Designing a nanobody against D-alanine--poly(phosphoribitol) ligase subunit 2

The starting design is a 124-residue nanobody with no reliably modelled position on its bacterial target. All structures and binding outcomes here come from computation, not measurement.

Target: METLLKILAELRPDVDFEENKELVDSGELDSFDIVSLVGELCEAYEIQIGAEDIIPENFNSVEAIMALVKRLQED

Starting nanobody: QVQLQESGGGLVQAGGSLRLSCATSTHISSILLLAWFRQAPGKEREFVAVLLVAFDLKDYANSVKNRFTISRDNAKNTVYLQMNSLKPEDTAVYYCAAIELGRGRAHPHDALNWGQGTQVTVSS

The predicted pose of the binder on its target:
Amino acid sequence: METLLKILAELRPDVDFEENKELVDSGELDSFDIVSLVGELCEAYEIQIGAEDIIPENFNSVEAIMALVKRLQED
Amino acid sequence: QVQLQESGGGLVQAGGSLRLSCATSTHISSILLLAWFRQAPGKEREFVAVLLVAFDLKDYANSVKNRFTISRDNAKNTVYLQMNSLKPEDTAVYYCAAIELGRGRAHPHDALNWGQGTQVTVSS
Repeated sequence: METLLKILAELRPDVDFEENKELVDSGELDSFDIVSLVGELCEAYEIQIGAEDIIPENFNSVEAIMALVKRLQED
Repeated sequence: QVQLQESGGGLVQAGGSLRLSCATSTHISSILLLAWFRQAPGKEREFVAVLLVAFDLKDYANSVKNRFTISRDNAKNTVYLQMNSLKPEDTAVYYCAAIELGRGRAHPHDALNWGQGTQVTVSS
């Protein structure tokens, strides 16, 4: 969790990630933000994120992102 | 590595339209992001349009917003750039570029695979 919050804060220090549950749906994160985030997650957590996992549901909140990471770590 | 082939460039008068195509060597489902860039003589390569494939999320540079449209045809493994209301300042070599979904360490900016480019010339 702390690693994820650091990644998010470095990516977009202007965004309130803990209160926003529509990060993708609201447009708060753009296409390049999401690509950067995917890359940082893959590197930091040593996971692979596939096309089937890159859906708005998995990226609209900090909780959703952390759940995705934990699921991919168990694979 | 995905291979990208642009086509559809040419000479067009101001106010005209062109549609560029970017054929991908892999299925569109294996591509995370596909973007169009352009480079005019003596200038740096600049962003034009982007598609985050899985989300179908699109964005454009302000200079082309409402005139250019990015789209795709998954059956043909092709991404398009429809360019309307063309201006002389749109004259450039247009490149498609893509980031594949891959194992491990794909980094966004260093992971772009580039096409060879297609020339668009807009005369007044």

Numbering runs sequentially along each chain, without an antibody scheme. Substitutions are always in the binder, and each mutant is compared with the parent, the best design so far.

1. Problem: Label F to M at position 55 (CDR2) plus G to I at position 104 (CDR3) as a gain, a loss or neutral for binding. Solution: A large predicted gain, and this becomes the parent. A well-defined pose appears, with M55 nestled among target V24, I34, I54, I55, P56 and F59, and I104 against target V38. Flexible methionine plausibly suits this hydrophobic patch, though neither substitution is tested alone.

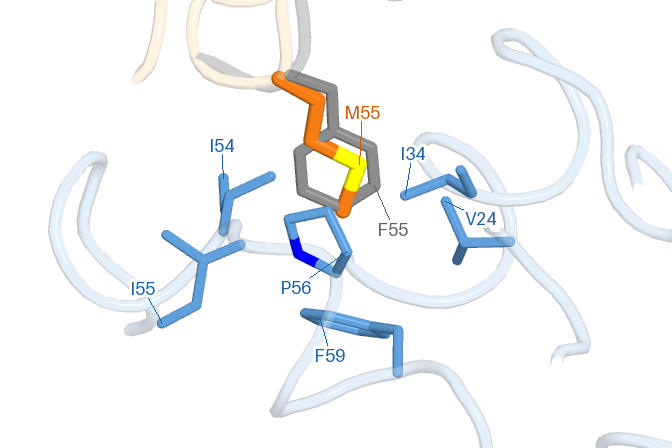
F to M at position 55 beside target V24, I34, I54, I55, P56 and F59, with the old side chain gray, the new one orange and the target blue. Each close-up shows one of several predicted models, with close polar atoms joined by dashes; only those that persist from model to model count as bonds in the text.

2. Problem: Rate L to R at position 57 (CDR2): helps, hurts or neutral? Solution: Neutral in the prediction, so the parent stays. A backbone hydrogen bond to target S31 gives way to bonds with the backbone of target V24 and L29, apparently an even trade.

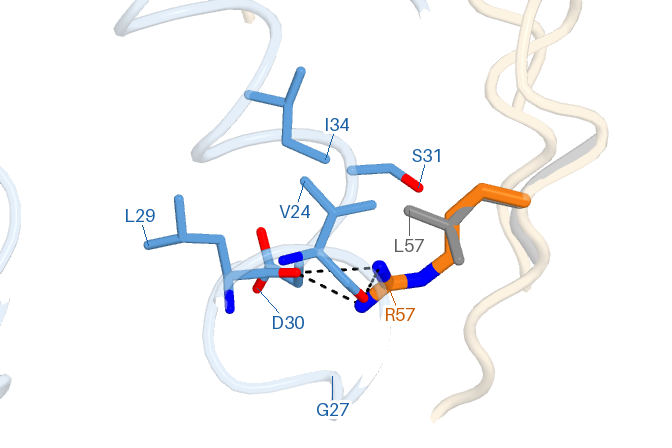
L to R at position 57, near target V24, L29 and S31.

3. Problem: Does L to H at position 57 with I to R at position 99 (CDR3) improve, impair or maintain binding? Solution: It likely impairs it. H57 touches target S31 without the old hydrogen bond. R99 presses on target V35, which isoleucine only grazed, and a charge beside that nonpolar residue may be costly.

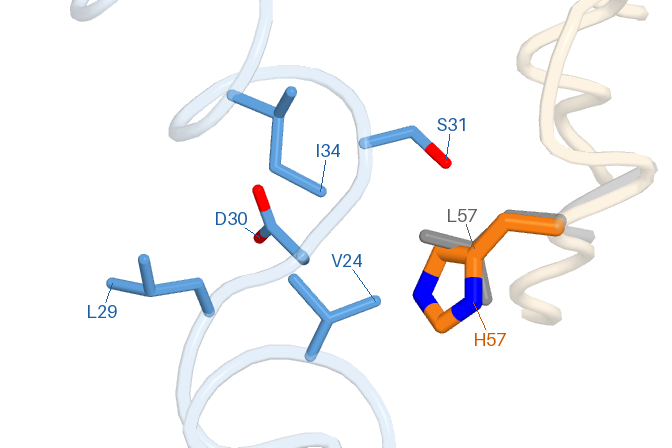
L to H at position 57, near target D30 and S31.

4. Problem: Would L to V at position 57 be an upgrade? Solution: No, a predicted downgrade. The shorter valine keeps the backbone hydrogen bond to target S31, so the contacts leave the loss unexplained.

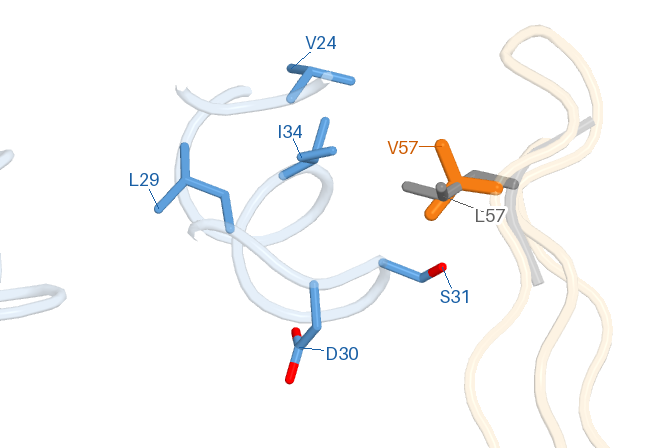
L to V at position 57, near target S31 and I34.

5. Problem: Is A to L at position 54 (CDR2) with L to Q at position 57 a gain, a loss or neutral? Solution: A computed loss. L54 reaches target A51 as well as I54, while Q57 bonds to the backbone of target L29 instead of to S31. Either change could be responsible.

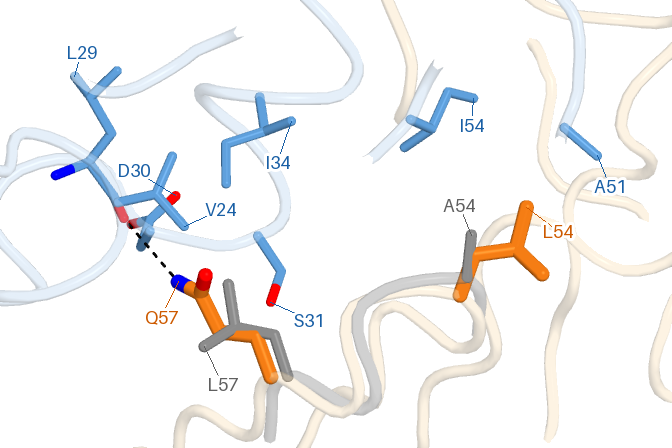
A to L at position 54 and L to Q at position 57, with target L29, S31, A51 and I54.

6. Problem: Rate L to W at position 32 (CDR1) with A to M at position 54. Solution: It is predicted to hurt. Tryptophan extends the contact with target V35 to V38 and I54, and methionine adds target A51. However, binder L33 loses target S31, so the extra bulk may displace neighbouring contacts.

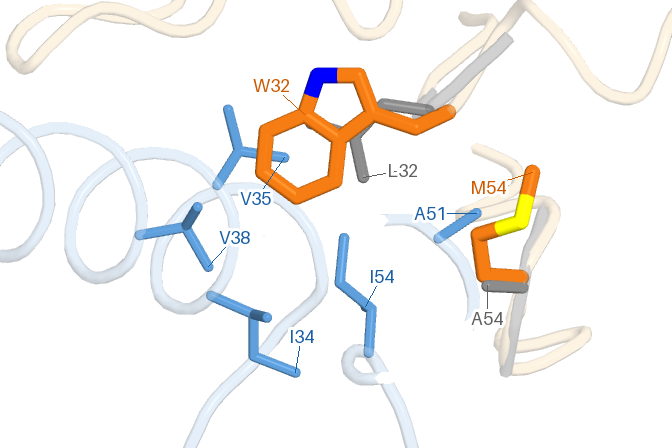
L to W at position 32 and A to M at position 54, with target V35, V38, A51 and I54.

7. Problem: Estimate the effect of R to L at position 105 (CDR3). Solution: It likely maintains binding, and the parent stays. Arginine only brushes target Q48, and leucine only brushes target V35 and G39, so little seems at stake in this exchange.

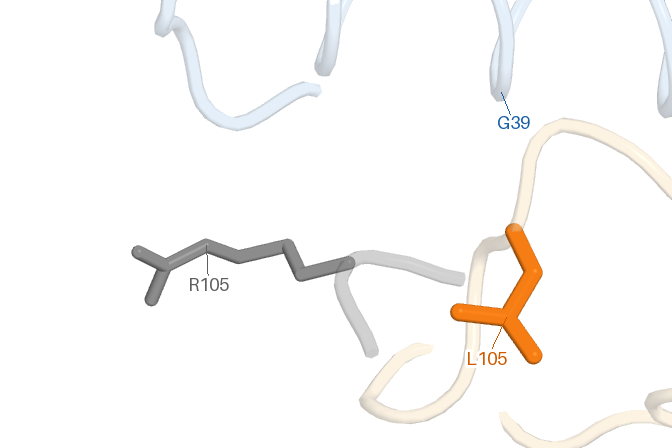
R to L at position 105 near target G39, with the old binder overlaid on the new pose.

8. Problem: Would D to E at position 59 (CDR2) with I to D at position 104 be an upgrade? Solution: No, the model calls it a wash. E59 keeps the hydrogen bonds to target S31 but brings its negative charge close to target D30. D104 gives up target V38 and skims G39, and binder L57 loses its bond to target S31. The contacts do not explain why this is tolerated.

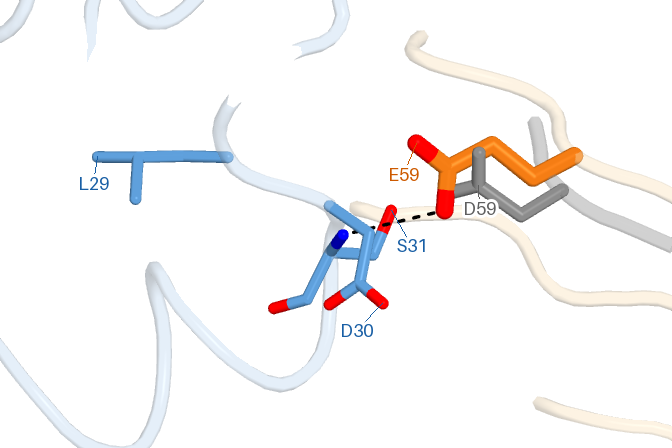
D to E at position 59, beside target L29, D30 and S31.

9. Problem: Label L to F at position 33 (CDR1) with A to F at position 54. Solution: A predicted loss. F33 keeps target F32 and V35 but lets go of S31, while F54 adds target A51 to its contact with I54. The rigid rings may fit less well than the smaller side chains.

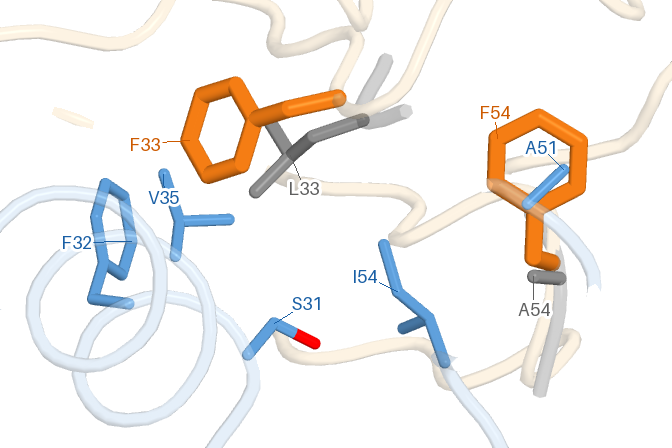
L to F at position 33 and A to F at position 54, with target S31, F32, V35, A51 and I54.

10. Problem: Does A to V at position 54 with H to F at position 109 (CDR3) help or hurt? Solution: Neither, by the prediction. V54 adds target A51, F109 meets target F32 and V35 where histidine had no stable contact, and binder A106 reaches target E43. Binder M55 loses target V24, perhaps offsetting these additions.

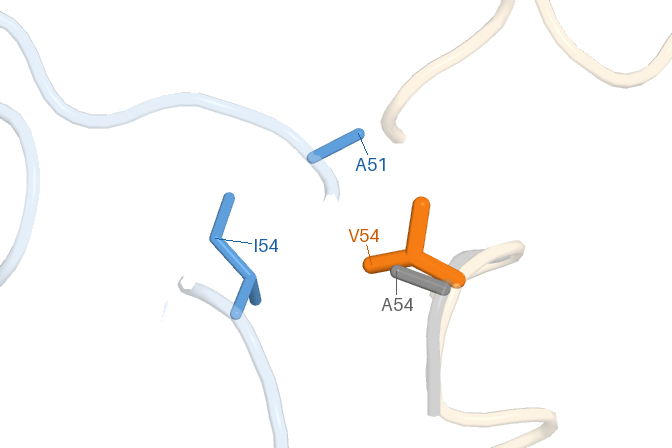
A to V at position 54, beside target A51 and I54.

11. Problem: Estimate the effect of L to F at position 52 (CDR2) with M to F at position 55. Solution: It likely impairs binding severely. The model no longer settles on a pose, so L52's contacts with target S31 and I34 vanish along with M55's hydrophobic cluster. The unplaced starting design also has F55, which casts suspicion on that ring without isolating it.

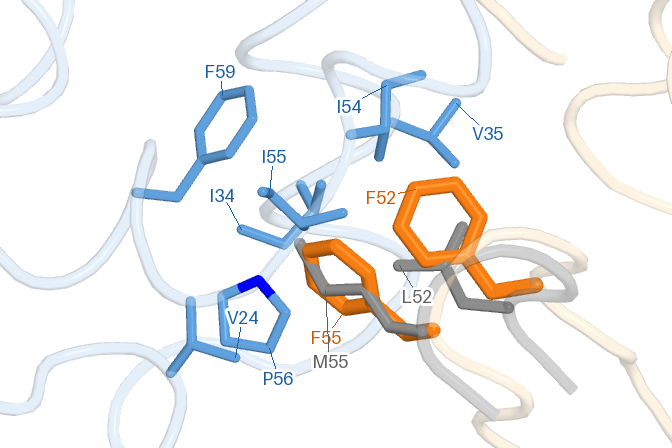
L to F at position 52 and M to F at position 55, with target V24, I34, I54 and F59.

12. Problem: Would A to S at position 54 with P to A at position 108 (CDR3) be an upgrade? Solution: Yes, a predicted upgrade, and the new parent. Serine stays against target I54 and adds a hydrogen bond to its backbone. Where proline had no lasting contact, A108 lies against target F32, V35 and S36 and makes a backbone hydrogen bond to S36. Binder F37 also gains target F32, although L57 loses its bond to target S31. The two substitutions cannot be credited separately.

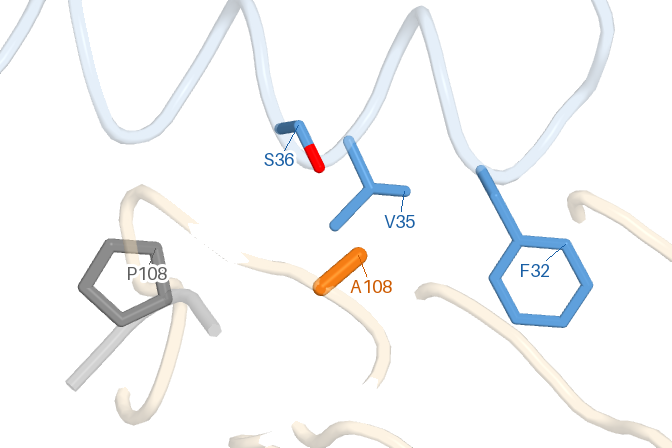
P to A at position 108 near target F32, V35 and S36, with the old binder overlaid on the new pose.

13. Problem: Label H to P at position 107 (CDR3). Solution: A computed gain, and it is carried forward. Both residues merely graze target S36, while binder A106 trades a backbone hydrogen bond to S36 for close packing. Proline may stiffen the loop in a useful shape, since its own contacts explain little.

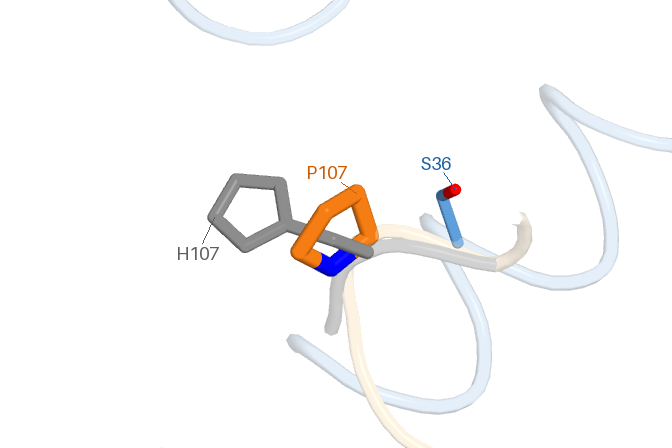
H to P at position 107, beside target S36.

14. Problem: Rate S to G at position 54 with D to Q at position 59. Solution: It is predicted to hurt badly. Glycine loses the hydrogen bond to target I54 and most of the contact. Q59 keeps the bonds to target S31 and adds contact with D30, making position 54 the likelier, though unproven, cause.

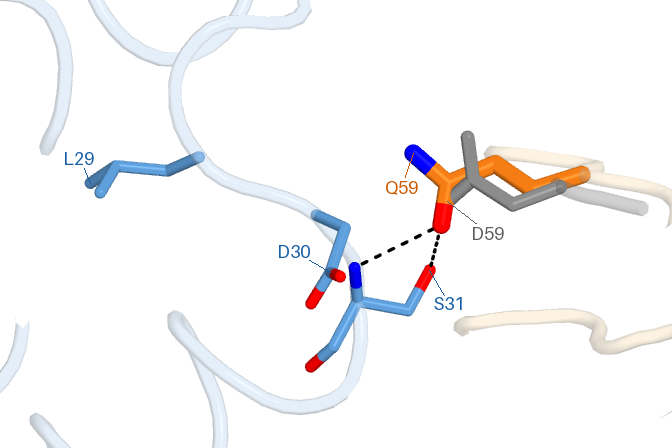
D to Q at position 59, beside target L29, D30 and S31.

15. Problem: Does S to L at position 54 with A to H at position 106 (CDR3) improve, impair or maintain binding? Solution: It likely impairs it greatly. Leucine reaches target A51 but cannot make serine's hydrogen bond to target I54. H106 loses alanine's hold on target S36 and E40, and binder M55 slips from target V24.

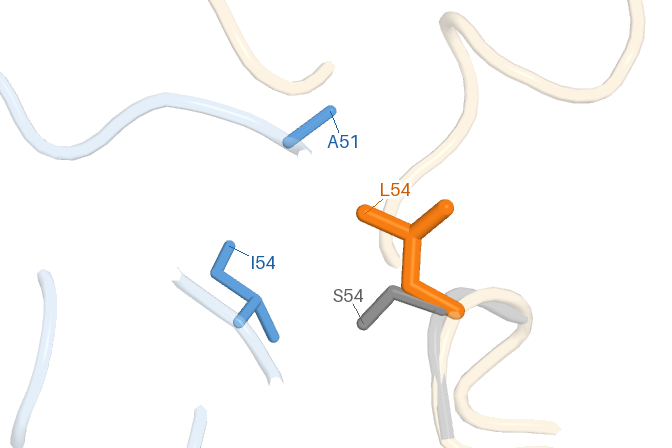
S to L at position 54, beside target A51 and I54.

16. Problem: Would A to P at position 35 (CDR1) with A to V at position 108 be an upgrade? Solution: No, a modelled downgrade. P35 sits closer against target F32, and binder L52 gains target V35. V108 keeps its neighbours but loses the backbone bond to target S36, while binder A106 loses S36 and L112 loses target F32. Branched valine may push the loop outward.

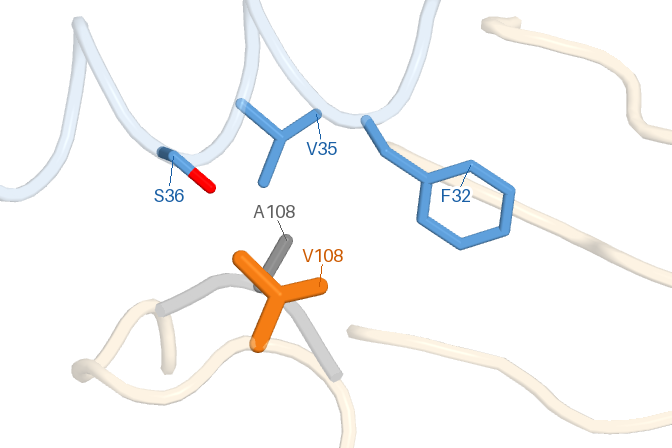
A to V at position 108, beside target F32, V35 and S36.

17. Problem: Label L to F at position 57 with A to Y at position 108. Solution: A large predicted loss. F57 rests on target V24, which leucine only brushed, and binder I104 gains target G39. But Y108 retains only target F32, binder F37 and H109 lose that ring, and A106 loses target S36. Tyrosine is probably too big here.

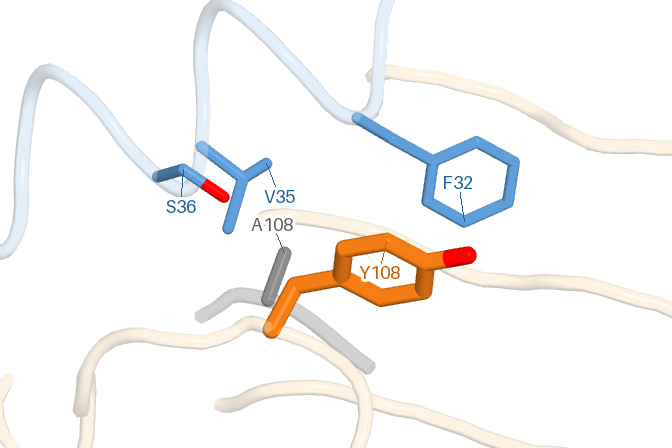
A to Y at position 108, beside target F32, V35 and S36.

18. Problem: Rate L to R at position 101 (CDR3) with A to N at position 108. Solution: It is expected to hurt badly. R101 keeps leucine's contact with target A51, but N108 holds nothing steadily. Binder A106 loses target S36 and E40, and H109 loses target F32. Binder L57 regains its bond to target S31 and D59 touches target D30, apparently too little to offset the loosened CDR3.

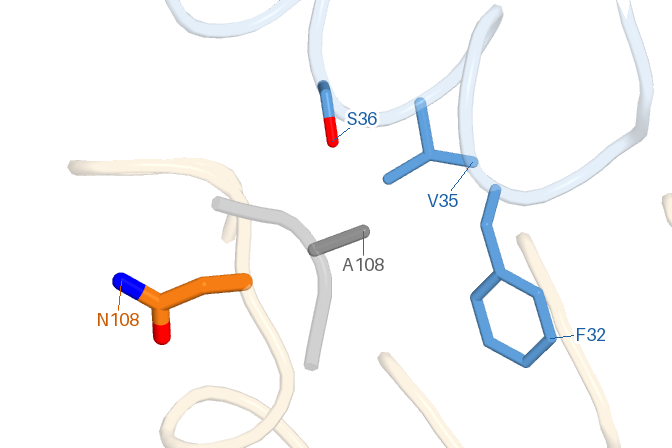
A to N at position 108, beside target F32, V35 and S36.

19. Problem: Estimate the effect of R to Y at position 105. Solution: It likely impairs binding. Both side chains just skim target G39, so the contacts offer no reason.

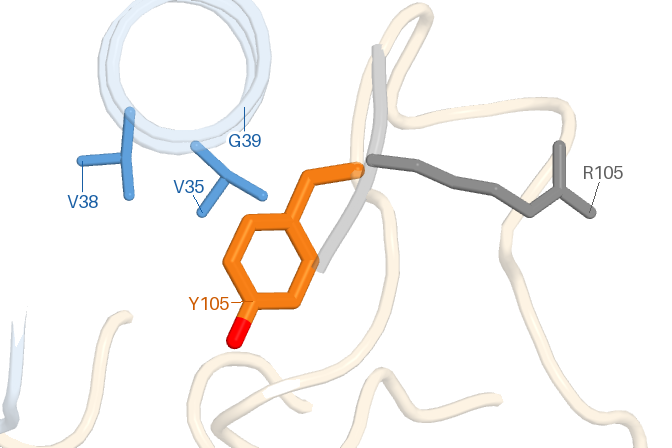
R to Y at position 105, near target V35, V38 and G39.

The best design is mutant 13, which carries S54, M55, I104, P107 and A108. It has a confidently modelled interface and is predicted to bind far better than the start.

Final nanobody: QVQLQESGGGLVQAGGSLRLSCATSTHISSILLLAWFRQAPGKEREFVAVLLVSMDLKDYANSVKNRFTISRDNAKNTVYLQMNSLKPEDTAVYYCAAIELGRIRAPAHDALNWGQGTQVTVSS

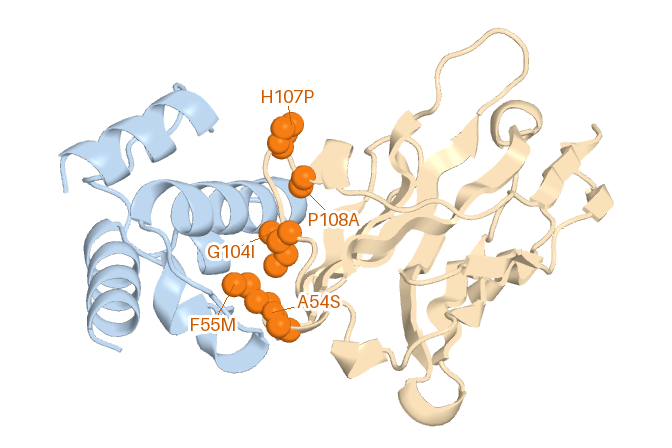
The final complex, with the target pale blue, the binder pale orange and side chains that differ from the start as orange spheres.

The predictions favor covering two hydrophobic areas of this target. The patch around target V24, I34, I54, I55, P56 and F59 takes flexible M55, with L52 alongside. The helix face bearing target F32 and V35 takes binder L32, L33 and A108, with F37, F47, V50, H109 and L112 also gathered around target F32. At the edge, binder L101 and I104 meet target A51 and V38, although I104 appears replaceable.

The favored polar contacts come from short residues: binder S54 bonds to the backbone of target I54, D59 to target S31, and the backbone of A108 to target S36. Alanines at binder positions 106 and 108, with proline between them, appear to let CDR3 lie close to the helix.

The predictions argue against valine at binder position 57 and tyrosine at 105. On the weaker evidence of paired substitutions, they also discourage aromatic rings at 32, 33, 52 and 55, glycine or large side chains at 54, and anything bigger than alanine at 106 or 108. Added bulk often reaches more of the target without improving predicted binding.